# Side-chain preferences of a nanobody against a FAS1-like dehydratase domain

The surface that this nanobody covered on its target, a bacterial FAS1-like dehydratase domain-containing protein, was largely helical, with a strand and a loop at its margins. Aromatic and aliphatic side chains lay among polar ones. All structures and binding outcomes described here were computed predictions, not experimental measurements.

Target sequence: MLGDNIIGRKYESDYEVSYEKVKEYVRVLDDQNPHYTDREFVKSLDGGHPYAPPTFAAIYCQPAMNHLYFDPEFSKLVPRLVHGEQEYHFHEPVRAGDKIHTIAVIDNNYTKTNQAGKVHRIFEIRTTSSNQDGQTVCTGLYTLVIRGE

Starting nanobody: QVQLVESGGGLVQAGGSLRLACIASGRLFPSAFMAWFRQAPGKEREFVAAIDLFLDYPYYGESVKGRFTISRDNAKNTVYLQMNRLKPEDTAVYFCAAVNPPPGAKVGPDSFEFWGQGTQVTVSS

The predicted pose of the binder on its target:
């Protein structure tokens, strides 16, 4: 199967959580999506709130996922990428000064046929992010859909 | 419109070092990526290294990992590629590339929109 040789490959990253980057991230989200941003949390950042919002997982998981996108065995498929989604499950909170280690693993590769008869390949990538104390802060599932030829 | 200018290419003996620079002009988003690619005659373009300008986070191709270092100077809108322990197979035209993605968007080798004209690196035996 196409992509079978990359099942089980690990892509790792380290990210030190910066209070300034948390503030920058939240303010960008607020500017773009004010109806979905917690206004009380945004205000608390100016008061020095030590915790990142759970959705900051998109930031600290991104380098591990980008290592996957730059892997030649996967990147040759990226021009046919037609859909992607991510789910997160949050565990221990994340705060400024935390050092987050993320491991992304390609743990499944299968095909589906859509209603138009087109075959698509599905990659499932699981992420585990841990803090400097070895505690899990987030687990995630990225589902990437690659159009067949 | 982003414009990219490479410099620092040349002829070097195997085992030597070169430092490439890419100066960007025009508007780069805070979330921009900048990258180096290379192409030897008769071969496909190969990803060398990239840097996420928001996170200040580098990515490397397997063939250069541990030998090349990508870095940036925010004040000068410049990205550098320090190339150490050069081999004859590193001989290529090196291109700077950039993309202005939305925050959090996935970026891979096919995402890059803006390209420089390239600079020749030749490594002799």

Residues are numbered sequentially along each chain, not by an antibody scheme. Initially, the binder's CDR2 loop reached target residues K21, E24, P63, N66 and H67, among others, while CDR3 lay against Y69, F70, S75, P79 and L81. Each mutant was built on, and compared with, the running best.

## Around target F70

The mutant Y59I+P103V+V107I+F112W was strongly disfavored by the calculation. Binder Y59 had packed against target P63, N66, H67 and F70 and hydrogen-bonded to N66, which isoleucine's side chain cannot do. In CDR3, F112 had also met F70, whereas P103 and V107 only grazed the target. The mutant could not be placed reliably, and no single substitution could be blamed.

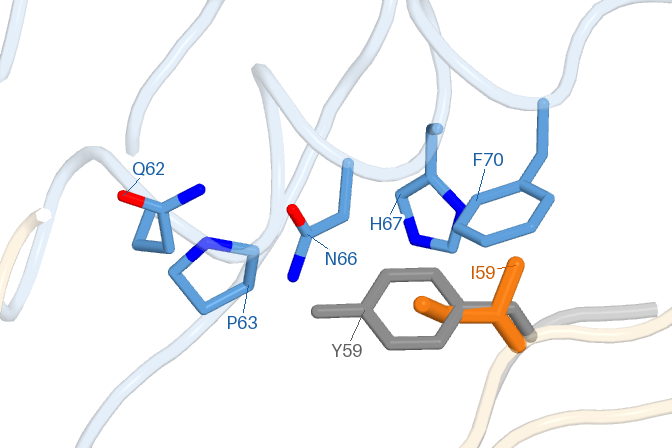
Y59I beside target Q62, P63, N66, H67 and F70, with the old side chain gray, the new one orange and target residues blue. These views use one predicted model apiece and draw its polar contacts as dashes; only those that persist from model to model count as bonds in the text.

F112V alone was also strongly disfavored. No dependable binding arrangement remained, suggesting that valine was too short to replace the phenylalanine ring against target F70.

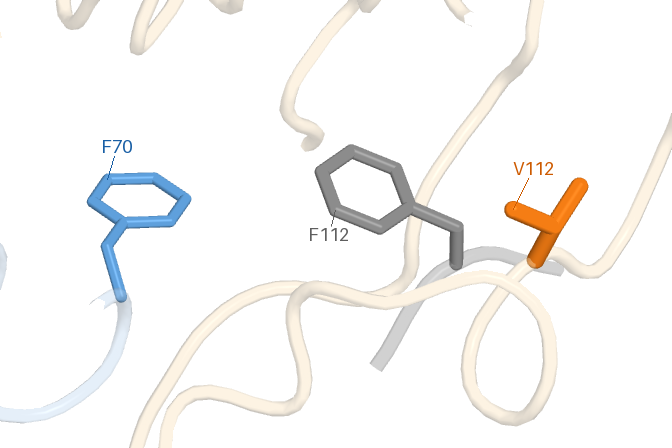
F112V beside target F70.

The CDR3 pair G108R+F112Y was disfavored by a wide margin. Where glycine had made little contact, R108 lay against target L81 and hydrogen-bonded to the backbones of V78 and L81. However, Y112 only brushed target F70, which binder F33 now contacted, and binder P109 left target S75. The new hydrogen bonds apparently did not compensate for this rearrangement.

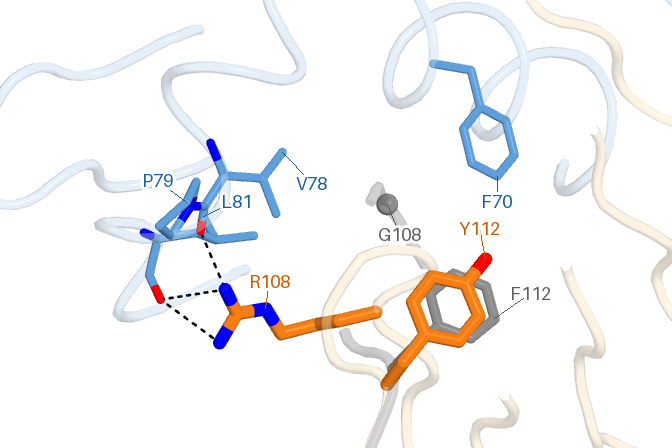
G108R+F112Y near target F70, V78, P79 and L81, with the old binder laid onto the new pose.

## The face around target Q62 and P63

For L55Y+Y57T+P103D+V107L, the calculation was strongly unfavorable. In CDR2, Y55 added contacts with target I59 and Q62, but the short T57 kept only P63, giving up S13 and the hydrogen bond to H67. Binder F54 lost its backbone hydrogen bond to target K21 and its contact with E24, while D103 and L107 offered little contact. A poorer seating of CDR2 was one plausible cause.

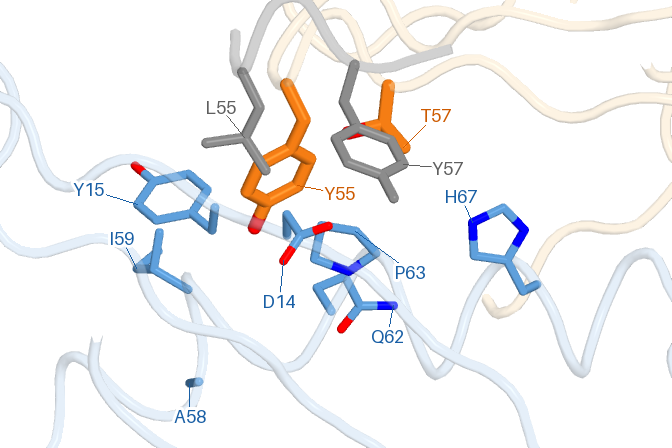
L55Y and Y57T among target Y15, I59, Q62, P63 and H67.

F33I, in CDR1, was favored and became the running best. Phenylalanine had only skimmed target Q62 and N66, and isoleucine made no persistent contact, while binder L55 shifted from target Y15 to Q62. These contacts did not explain the gain.

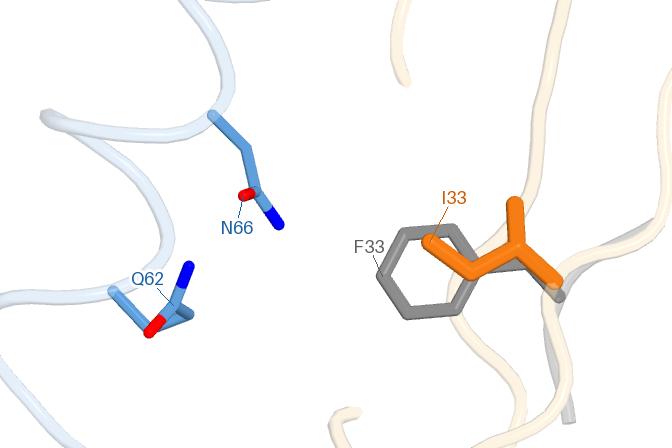
F33I near target Q62 and N66.

The mutant Y57F+P103F+A105G+P109L was favored by the calculation, and all four substitutions were carried forward. F57 lay on target P63 and H67 without the former hydrogen bond. Two previously unengaged CDR3 positions joined the interface: F103 settled against target Y25, V28 and I59, and the G105 backbone hydrogen-bonded to Q62. L109 kept proline's contacts with F70 and S75 and added a backbone hydrogen bond to S75.

Binder P30 and F54 also gained target V28 and Y25, respectively, although binder F47 and F112 slipped off F70. Covering the hydrophobic patch around Y25 may have helped, but the contributions could not be separated.

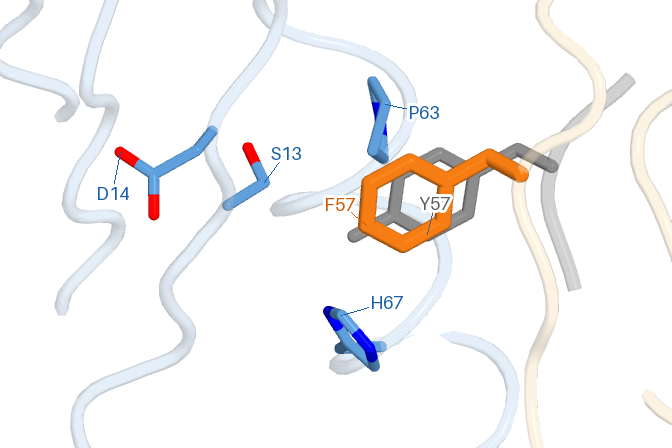
Y57F beside target S13, D14, P63 and H67.

P58I, in CDR2, was heavily disfavored. Neither residue held a contact with the target, and the only interaction lost was the backbone hydrogen bond from binder L109 to target S75. Proline's rigid ring may have maintained the loop's shape, an effect that contacts alone could not establish.

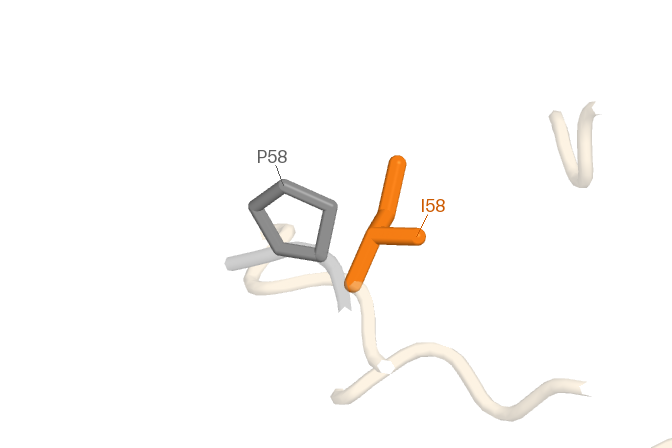
P58I, with no target residue close enough to be drawn.

## CDR3 and the patches at target Y69 and Y25

K106I+G108L was favored, giving a new running best. I106 preserved lysine's packing against target Y69, L81, G84 and L144 but not its hydrogen bond to Q86, which instead bonded to the backbone of binder G104. L108 turned glycine's glancing contacts into packing against Y69, V78 and L81, and binder F47 and V107 gained contact with F70. Aliphatic side chains seemed to suit this largely nonpolar surface.

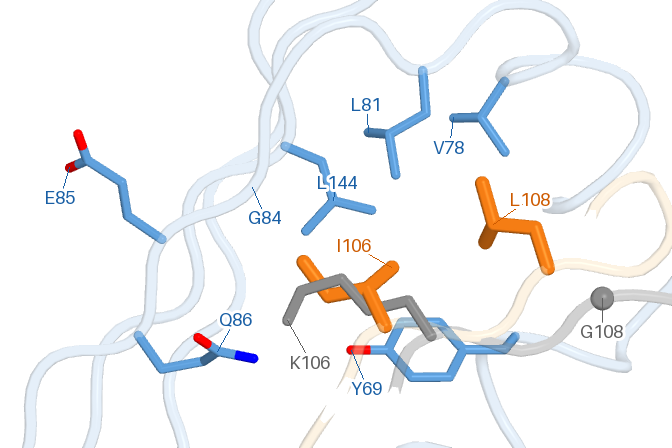
K106I+G108L among target Y69, V78, L81, G84, Q86 and L144.

With G104S+L108Y, the design was strongly disfavored. S104 lost glycine's backbone hydrogen bonds to target Q62 and Q86, and Y108 contacted V78 and P79, leaving Y69 and L81. Binder I33, F47 and A50, all by then resting on target F70, lost that contact. The loop may have needed glycine's conformational freedom, or tyrosine may have been too bulky.

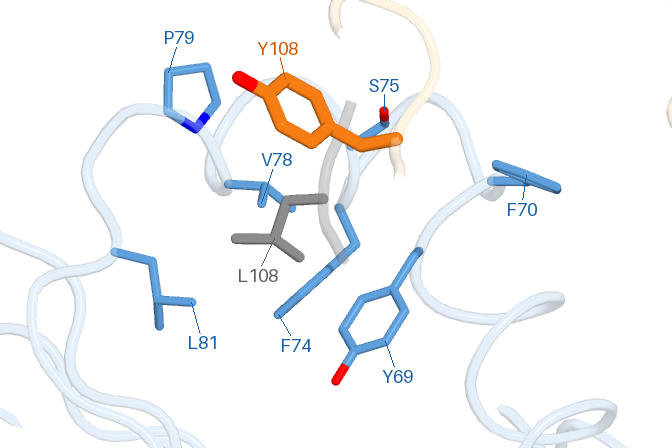
L108Y near target Y69, F70, V78, P79 and L81.

F103L was neither favored nor disfavored, so F103 stayed. Leucine reached the same target residues, Y25, V28 and I59, although binder G104 lost its bond to Q62. This patch appeared to need a hydrophobic side chain, but not necessarily a ring.

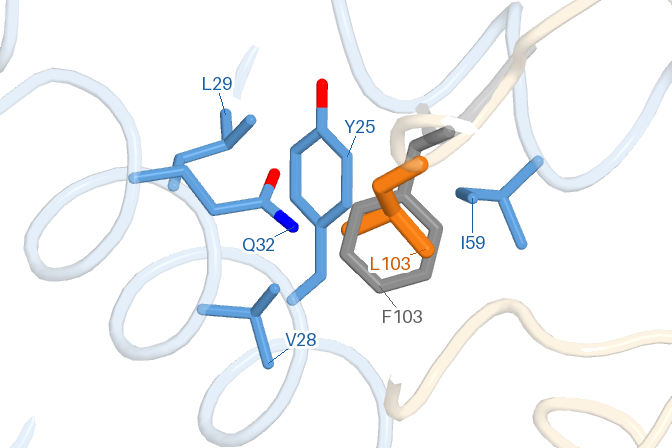
F103L beside target Y25, V28, L29, Q32 and I59.

## Along the target helix from I59 to F70

A50L+L55Y, in CDR2, was strongly disfavored by the calculation. Binder A50 had sat against target F70, and L55 against Y15, I59 and P63, but the mutant yielded no reliable complex. Both substitutions added bulk at positions already in contact, so either could have caused crowding.

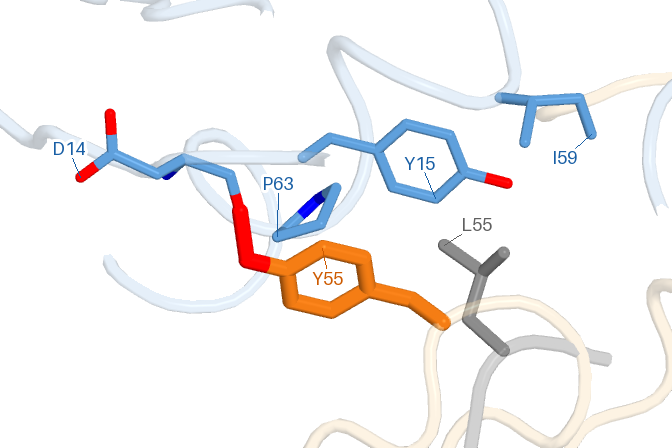
L55Y near target D14, Y15, I59 and P63.

Y59F+L108I+D110Y+F112W was likewise heavily disfavored. Lacking the hydroxyl, F59 lost the hydrogen bond to target N66, and it also left P63 and H67. I108 kept leucine's partners and added F74, Y110 lost aspartate's marginal contacts, and W112 remained on F70. Binder I33 and V107 lost F70, and I106 lost L81. The missing hydrogen bond was a plausible contributor, though it was not isolated.

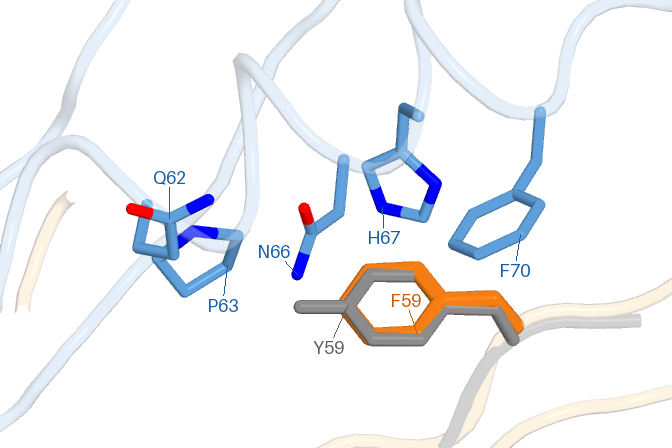
Y59F beside target Q62, P63, N66, H67 and F70.

The combination F57L+Y59Q+G104L+D110V was disfavored by a large margin. No trustworthy placement emerged, leaving only the former contacts as clues. Binder F57 had touched target P63 and D110 had been peripheral, whereas Y59 and G104 had supplied hydrogen bonds to N66, Q62 and Q86, which their replacements may have disrupted.

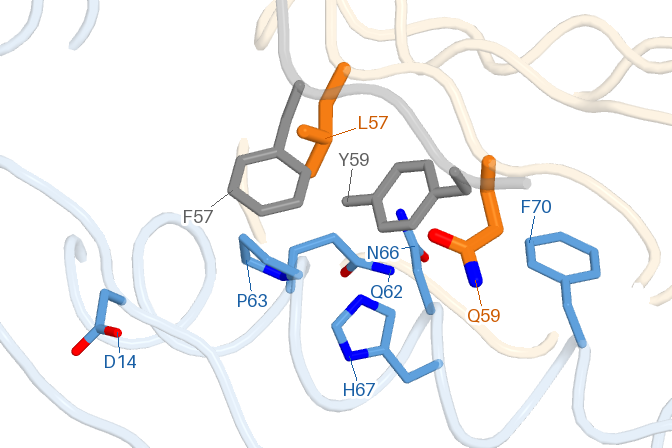
Y59Q and F57L near target Q62, P63, N66, H67 and F70.

I33L+I106T was essentially neutral and was not retained. L33 still met target F70. The smaller T106 gave up G84 and L144 but kept Y69 and L81 and hydrogen-bonded to Y69, while binder G105 lost its bond to Q62. The new polar interaction may have offset these losses.

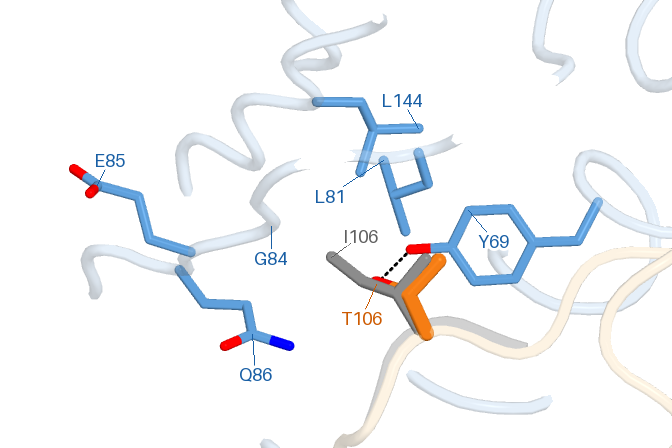
I106T among target Y69, L81, G84, Q86 and L144.

F57Y+L108G made little difference to the calculation, leaving the running best unchanged. Restoring tyrosine recovered contact with target S13 and the hydrogen bond to H67. Restoring glycine surrendered packing against Y69, V78 and L81, while binder I106 lost G84 and L144, and F47 lost F70. The two reversions may have canceled, or each may have mattered little.

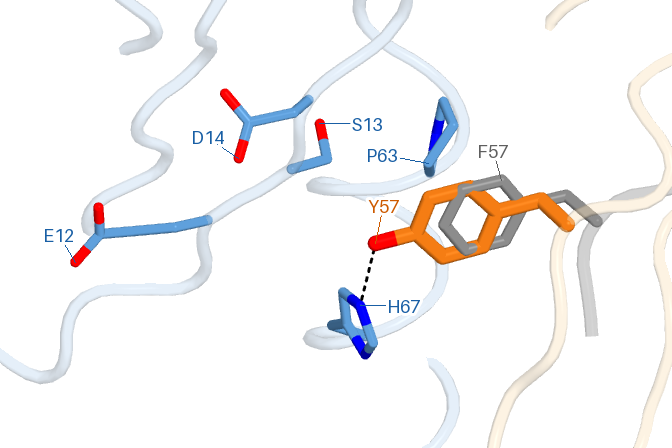
F57Y beside target E12, S13, D14, P63 and H67.

L55Y+F57L was strongly disfavored. Y55 kept leucine's partners, added target Q62 and hydrogen-bonded to the I59 backbone; L57 stayed on P63, and binder D52 gained a hydrogen bond to N66. Yet binder P30, F54 and Y59 lost target V28, Y25 and P63, respectively. Local gains seemingly came at the expense of neighboring packing.

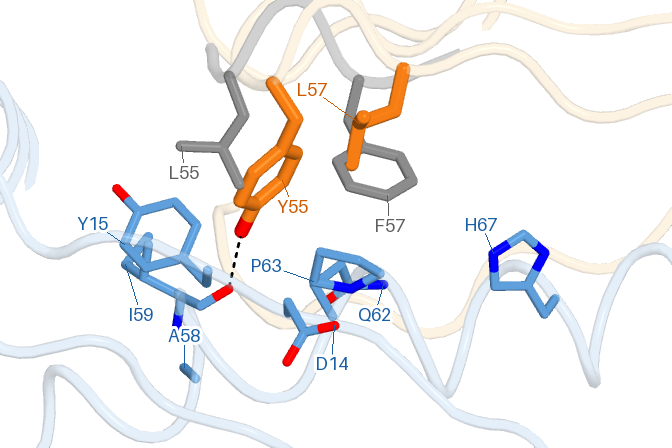
L55Y+F57L among target Y15, I59, Q62, P63 and H67.

## The interface as a whole

The best design overall was F33I+Y57F+P103F+A105G+K106I+G108L+P109L. The calculation strongly favored it over the starting nanobody, and its interface was predicted with confidence.

Final sequence: QVQLVESGGGLVQAGGSLRLACIASGRLFPSAIMAWFRQAPGKEREFVAAIDLFLDFPYYGESVKGRFTISRDNAKNTVYLQMNRLKPEDTAVYFCAAVNPPFGGIVLLDSFEFWGQGTQVTVSS

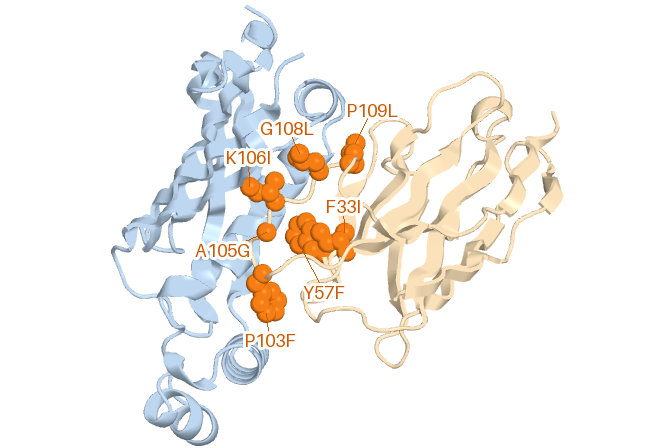
The final complex, with the target pale blue, the binder pale orange and side chains that differ from the start as orange spheres.

Against this target, the predictions favored broad hydrophobic coverage supported by a few hydrogen bonds. Target F70 was surrounded by binder I33, framework F47, A50, Y59, V107, L109 and F112. In CDR2, the preferred arrangement had F54 against target K21 and Y25, leucine at 55, phenylalanine or tyrosine at 57, proline at 58, and Y59 bonded to N66. In CDR3, phenylalanine or leucine at 103 covered target Y25, V28 and I59, and glycines at 104 and 105 brought the backbone to Q62 and Q86. Isoleucine at 106 and leucine at 108 covered Y69 and L81, although threonine and glycine, respectively, were tolerated in paired substitutions.

The predictions argued most directly against P58I and F112V. Every mutant that replaced Y59, G104 or F112, enlarged A50, or placed tyrosine at 55 was also disfavored, although most of that evidence came from combined substitutions. Added bulk or new hydrogen bonds did not by themselves improve predicted binding, and were best judged against the contacts lost elsewhere.